The binder covers a largely helical surface of a DUF4296 domain-containing protein from Bacteroidota, where tyrosines and aliphatic side chains lie among polar and charged groups.

Target sequence: MQIYKWFFLLITFIGLCACIRPKERKPANLIEPLKMTQILTDLQLADAYVAIQKSESKDIKQLSTHLQDSLFKKHQITRAQFETSMKWYAAHAEELDKIYDQVIQQLELMKEQNKTAIKHN

The starting design is a 64-residue minibinder that meets this surface with two helices and its terminal loops.

Starting sequence: QWPGGVSSDEVTDLALRHFRETLDRAEEIADRILPPDASAKERRDASYYIAAVLIPERIFNPGQ

Computed backbone of the complex, before any changes:
């Protein structure tokens, strides 16, 4: 009986320790939040363009790959660096939430700028 | 400007819709896999984790 009570205390303690996660080690080449926002915004625009072209092109895979390569070159990053950074941010939801909110805000701003350009033309 | 006479307004509008739809889908998936008593924070964390998987998957695998 006494060992049984101490056994439950030990299990509770182990469970509490498992909830305490050590600070995750950042990748050495982690993409900063502002740059990550810009990359994701550009990727969403490229994805939308490919979707529009899908009705006309039989080789949308090649188009998509070409646009992605140009985008990564523009931002001076690799696909592997992007994927590694994305995995890290996925484990840090509060930081990823801020990035996603800023992507939405950037796309909304671009939409408003498109309306302004049309109005002044 | 986008090649082939595609307007910037059309591309931007579709990008915003696709991004929002992906986030909504991730939330829907999180709601299906989480217990009913999951906290609002747990649901949000799961939703953004799932979106972090879905967004690159859609972009890098078009036509799926």
């Amino acid at each position: 009986m006494q060992i049984y009570k101490w056994f439950f205390l030990l299990i509770t303690f182990i469970g509490l320790c498992a909830c305490i996660r050590p600070k995750e080690r950042k990748p050495a080449n982690l993409i900063e939040p502002l740059k990550m926002t810009q990359i994701l915004t550009d990727l969403q625009l490229a994805d939308a363009y490919v979707a529009i072209q899908k009705s006309e092109s039989k080789d949308i895979k090649q188009l998509s790959t070409h646009l992605q390569d140009s985008l990564f070159k523009k931002h001076q990053i690799t696909r592997a660096q992007f994927e590694t950074s994305m995995k890290w941010y996925a484990a840090h939801a509060e930081e990823l939430d801020k990035i996603y909110d800023q992507v939405i805000q950037q796309l909304e701003l671009m939409k408003e700028q498109n309306k302004t350009a049309i109005k002044h033309n | 400007q986008w090649p082939g006479g595609v307007s910037s307004d059309e591309v931007t509008d579709l990008a915003l819709r696709h991004f929002r739809e992906t986030l909504d889908r991730a939330e829907e998936i999180a709601d299906r896999i989480l217990p009913p008593d999951a906290s609002a924070k747990e649901r949000r964390d799961a939703s953004y984790y799932i979106a972090a998987v879905l967004i690159p998957e859609r972009i890098f695998n078009p036509g799926q």

All structures and binding effects here are computed rather than measured. Each design is made from, and compared with, the incumbent, the best design so far. Mutated residues always belong to the binder.

Q: Ala15, in the first helix, rests against target Gln44 and Leu45. What does Ala15→Met do?

A: It ranks far lower. No reliable bound arrangement emerges, suggesting that this spot lacks room for a long side chain.

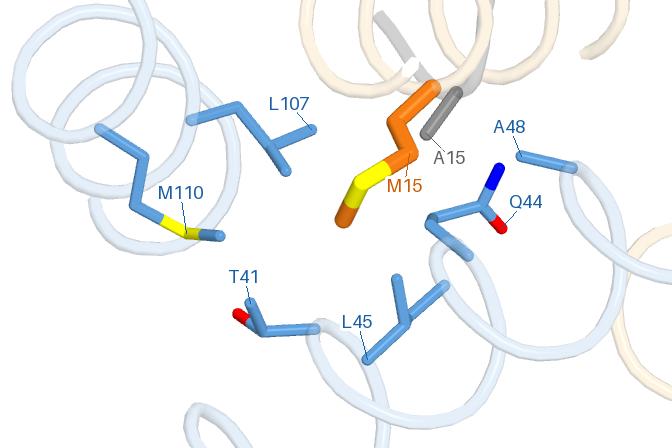
Ala15→Met, with the old side chain gray, the new one orange and target residues, including Gln44, Leu45 and Leu107, blue. Only one of the repeated predictions is pictured each time, with dashes for its possible hydrogen bonds; a bond that most other predictions lack is treated as absent in the text.

Q: Glu10 lies against target Ile52. How does Glu10→Met fare?

A: The ranking hardly moves. Methionine keeps that contact, so the charge seems dispensable. Elsewhere, binder Val53 picks up target Leu10.

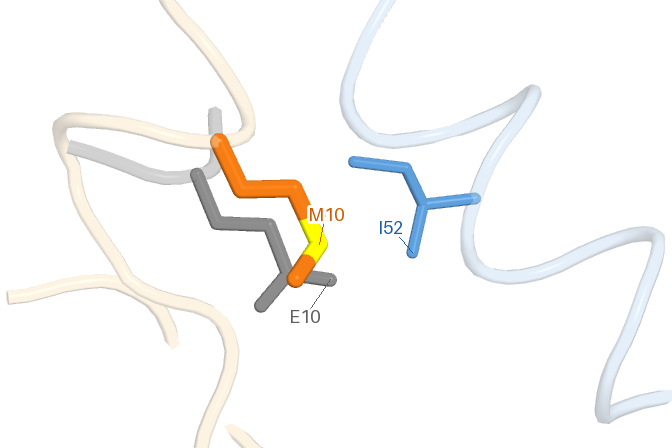
Glu10→Met beside target Ile52.

Q: Ile55, in the second helix, leans on target Tyr100. What follows from Ile55→Ser?

A: A predicted loss. Serine, probably too small and polar to cover the ring, holds no lasting contact. Binder Ala51 and Ala52 also let go of Tyr100, and binder Phe60 leaves target Gln68.

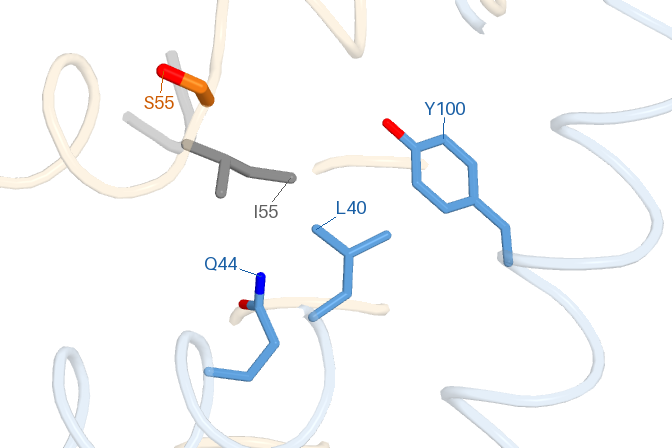
Ile55→Ser near target Leu40, Gln44 and Tyr100.

Q: Earlier in that helix, Asp45 touches target Ala93. Does Asp45→Met matter?

A: The design stays about level. Methionine meets the same alanine and finds no further partner.

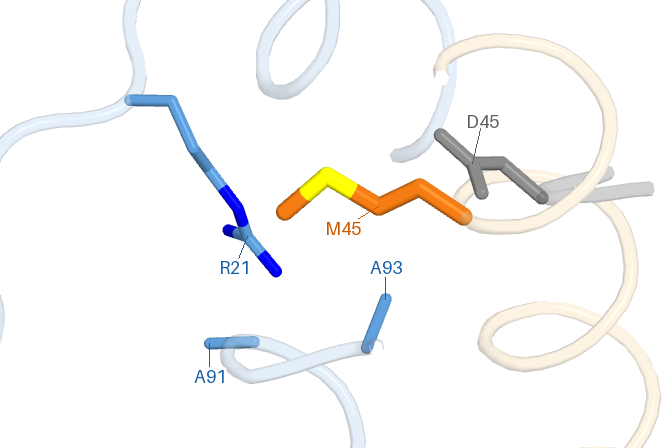
Asp45→Met near target Ala91 and Ala93.

Q: Tyr49 and Ala52 both contact target Ala90, and the Ala52 backbone hydrogen-bonds to target Tyr100. What about Tyr49→Met + Ala52→Leu?

A: This pair ranks lower. Met49 shifts to target Ile14, while Leu52 adds target Met86 but loses the hydrogen bond. Binder His18 also loses its bond to target Asp47. The binder may sit differently, though neither mutation can be singled out.

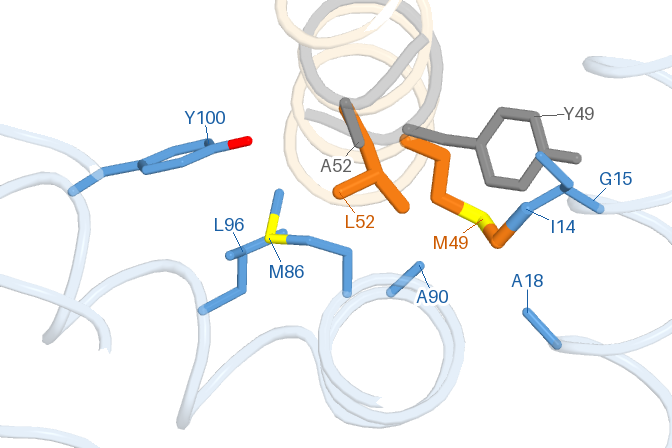
Tyr49→Met + Ala52→Leu with target Ile14, Met86, Ala90 and Tyr100.

Q: Loop residue Pro3 meets target Tyr49 through packing and a backbone hydrogen bond, and Asp9 touches target Asn114. Where does Pro3→Trp + Asp9→Gln rank?

A: Lower than the incumbent. Trp3 contacts target Leu45 and Tyr49 without that bond, binder Trp2 leaves Tyr49, and Gln9 only grazes the target. A disturbed loop is one possible cause.

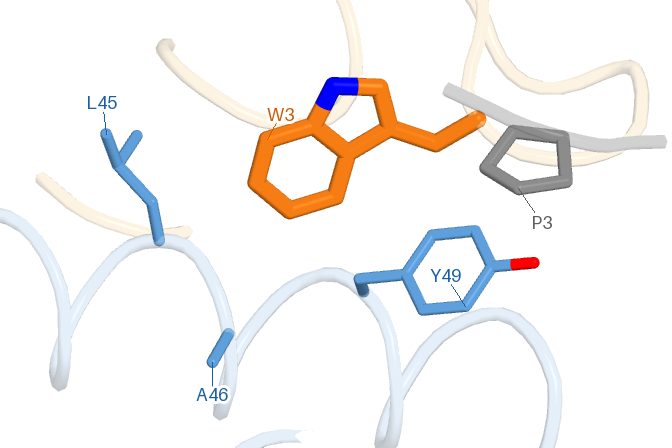
Pro3→Trp beside target Leu45, Ala46 and Tyr49.

Q: What happens with Glu10→Val, at the first-helix position touching target Ile52?

A: Essentially nothing changes in rank. Valine merely brushes Ile52, which suggests that this contact contributes little.

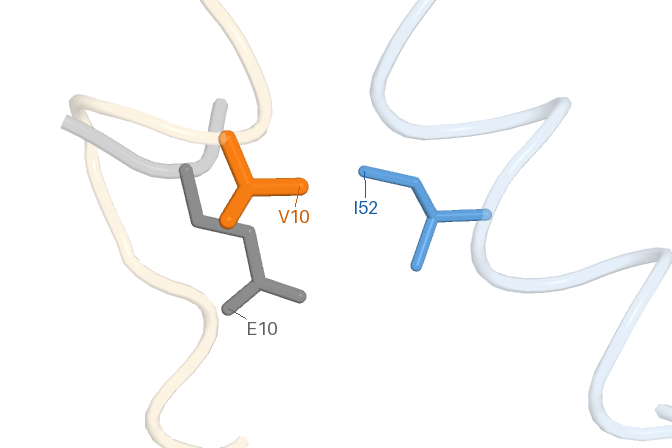
Glu10→Val beside target Ile52.

Q: Phe19 sits among target Gln44, Tyr100, Val103 and Ile104, while Tyr48 touches target Tyr100 and hydrogen-bonds to Asp97. How does Phe19→Ile + Tyr48→His compare?

A: It roughly ties. Both new residues lose Tyr100, but Ile19 retains the other partners and His48 keeps the Asp97 bond. A new contact between binder Ala15 and target Leu107 may help compensate.

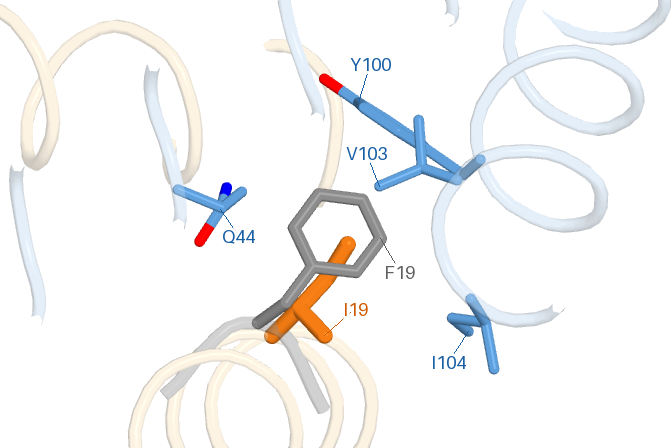
Phe19→Ile among target Gln44, Tyr100, Val103 and Ile104.

Q: What does Pro3→Met alone do, replacing the proline on target Tyr49?

A: It brings a predicted loss. Met3 finds no stable partner, and binder Trp2 comes away from target Leu45 and Tyr49. Proline's rigid ring probably helps position the loop.

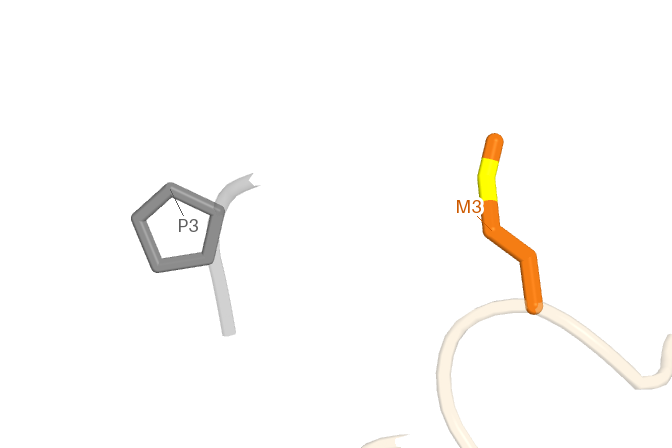
Pro3→Met, with the old binder overlaid on the new pose and no target residue near enough to draw.

Q: In the same loop, Val6 nestles against target Tyr49 and Ile52. How does Val6→Tyr turn out?

A: The design ranks lower. Tyrosine keeps both partners, reaches target Gln53 and hydrogen-bonds to target Glu56, so the contacts do not explain the loss.

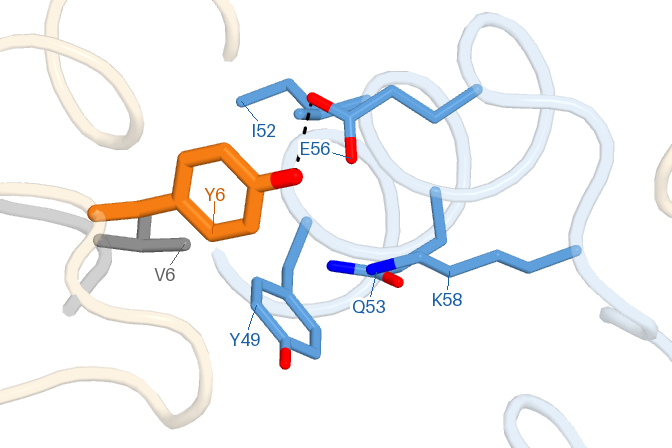
Val6→Tyr with target Tyr49, Ile52, Gln53 and Glu56.

Q: Ala51, in the second helix, abuts target Tyr100. What comes of Ala51→Phe?

A: A loss is predicted. Phenylalanine touches Tyr100, but binder Leu23, Ala52 and Ile55 all lose their hold on it, as though the larger ring crowds them out.

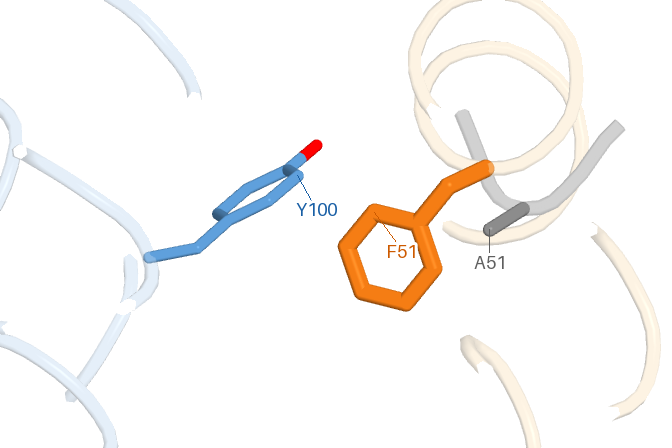
Ala51→Phe beside target Tyr100.

Q: How does Asp45→Phe, at the contact with target Ala93, affect the ranking?

A: There is no appreciable change. The ring adds target Ala91, and binder Lys41 forms a salt bridge with target Glu94, but these additions apparently count for little.

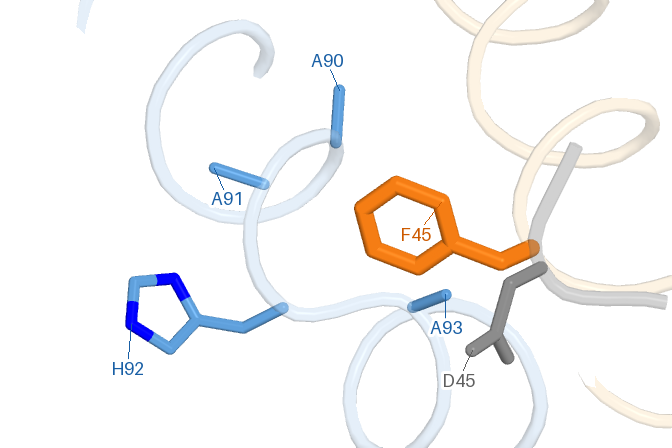
Asp45→Phe near target Ala91, His92 and Ala93.

Q: Trp2 covers target Leu45 and Tyr49, and Ala15 faces target Gln44 and Leu45. What results from Trp2→Val + Ala15→Phe?

A: A large predicted loss, with the binder no longer placed confidently. Given the earlier methionine result, crowding at position 15 is the likely cause, though removing tryptophan may contribute.

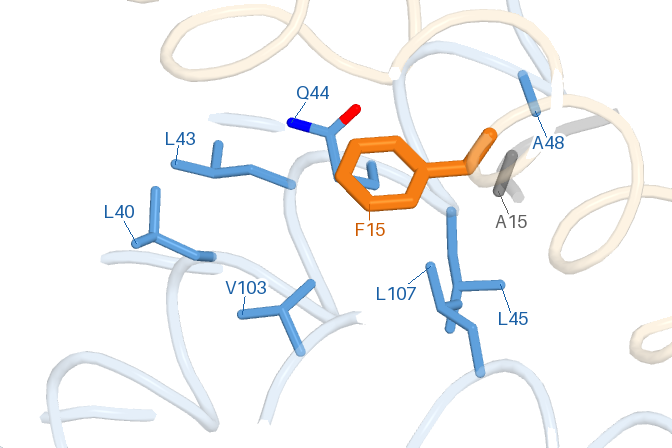
Ala15→Phe superimposed on the earlier design's pose, near target Gln44, Leu45, Ala48 and Leu107.

Q: Val6 contacts target Tyr49 and Ile52, and Pro62, in the C-terminal loop, contacts target Ser64. Where does Val6→Trp + Pro62→Tyr land?

A: About even with the incumbent. Trp6 meets target Tyr49 and Leu67, and Tyr62 spreads over target Val50, Ile60 and Ser64. Binder Trp2 changes partners and Pro3 loses its hydrogen bond, so gains and losses may cancel.

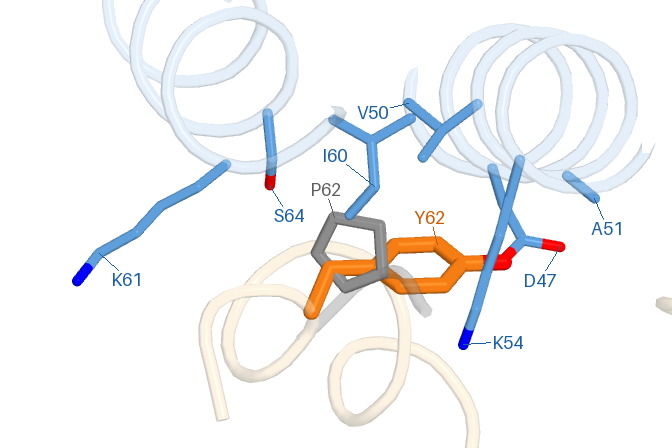
Pro62→Tyr near target Val50, Ile60 and Ser64.

Q: Arg44, in the second helix, has no persistent target contact. What is the effect of Arg44→Phe?

A: It ranks higher and becomes the incumbent. Phenylalanine lies across target Ala93, Glu94 and Asp97, probably extending the interface by covering their nonpolar carbons. Binder Ala15 gains target Leu107 and binder Lys41 pairs with Glu94, although binder Ala51 and Ala52 release target Tyr100.

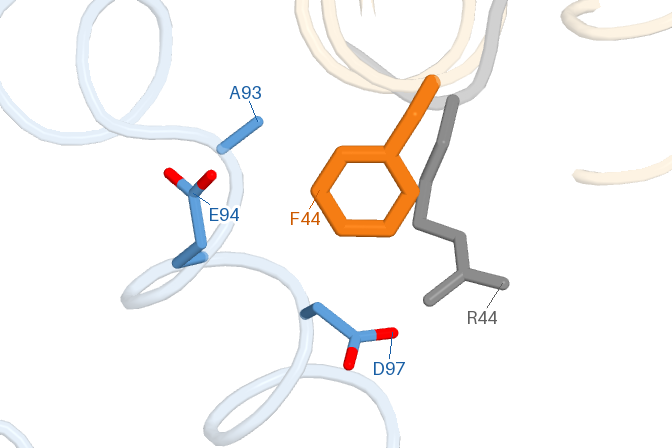
Arg44→Phe with target Ala93, Glu94 and Asp97.

Q: With Phe44 in place, Phe19 still contacts target Gln44, Tyr100, Val103 and Ile104. Tyr48 touches target Ala93, Leu96 and Tyr100 and hydrogen-bonds to Asp97. How does Phe19→His + Tyr48→Val fare?

A: The result is a predicted gain, and both mutations carry forward. His19 keeps the packing and adds hydrogen bonds to Gln44 and the Tyr100 backbone. Val48 gives up the Asp97 bond but makes a backbone bond to Tyr100, which binder Ala51 and Ala52 also regain. Histidine seems suited to this partly polar pocket, and the smaller valine may let the helix settle, but their contributions cannot be separated.

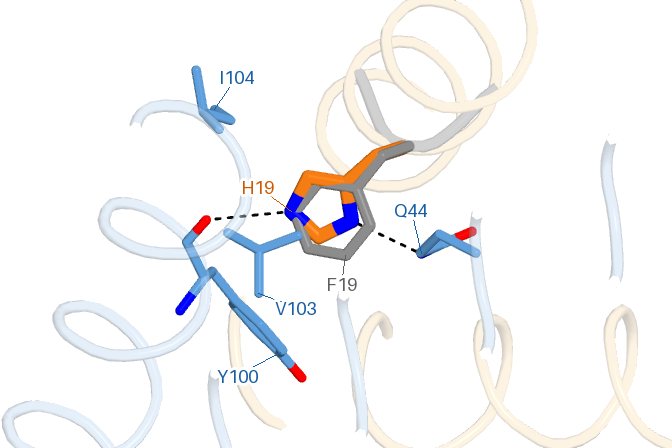
Phe19→His among target Gln44, Tyr100, Val103 and Ile104.

Q: Pro3 rests on target Tyr49, while Ile59 touches target Leu43 and Asp47 and makes a backbone hydrogen bond to Gln68. What does Pro3→Val + Ile59→Tyr do?

A: It ranks far lower, and the incumbent stays. Val3 touches Tyr49 without proline's hydrogen bond. Tyr59 adds bonds to the backbone of target Leu43 and Gln44, yet binder Trp2, Val48 and Pro56 lose their respective links to target Tyr49, Tyr100 and Met86. A looser loop and a displaced helix could both contribute.

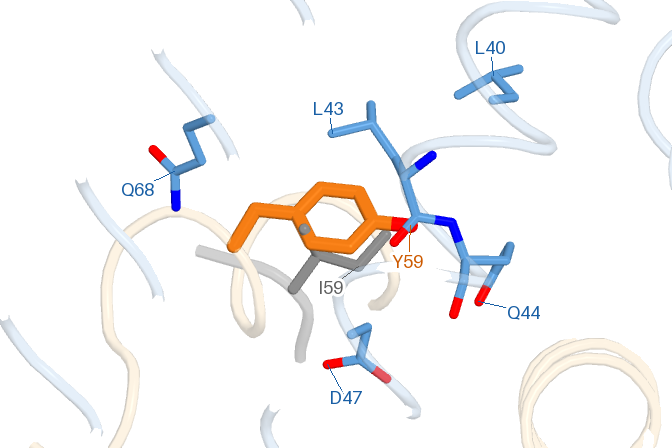
Ile59→Tyr near target Leu43, Gln44, Asp47 and Gln68.

The best design overall carries Phe19→His + Arg44→Phe + Tyr48→Val. It ranks far higher than the start, with a confidently predicted interface.

Final sequence: QWPGGVSSDEVTDLALRHHRETLDRAEEIADRILPPDASAKERFDASVYIAAVLIPERIFNPGQ

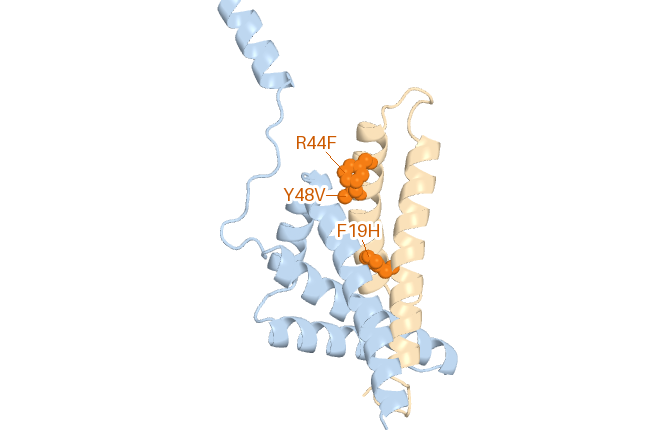
The final complex, with the target pale blue, the binder pale orange and the side chains from Phe19→His + Arg44→Phe + Tyr48→Val as orange spheres.

Against this target, the predictions favor a binder that surrounds target Tyr100 with closely fitting side chains: His19 and Val48, supported as a pair, along with Leu23, small Ala51 and Ala52, and nonpolar Ile55. They also favor an aromatic ring at binder position 44, over target Ala93, Glu94 and Asp97. Alanine suits position 15, against target Gln44 and Leu45, and proline suits position 3, by target Tyr49.

Binder Phe60 packs near target Phe72 and Phe82, and binder Asp13, Arg20 and Arg58 form salt bridges with target Lys111, Glu108 and Asp47, though no mutation tests their importance. Binder positions 10 and 45 tolerate the nonpolar replacements tried, without benefit.

The predictions argue most strongly against bulk at binder position 15, and also against phenylalanine at 51, serine at 55, tyrosine at 6 and replacing Pro3. Larger residues at 52 and 59 are suspect, but appear only alongside other mutations. An added contact seems to be worth little when it costs neighboring residues their fit.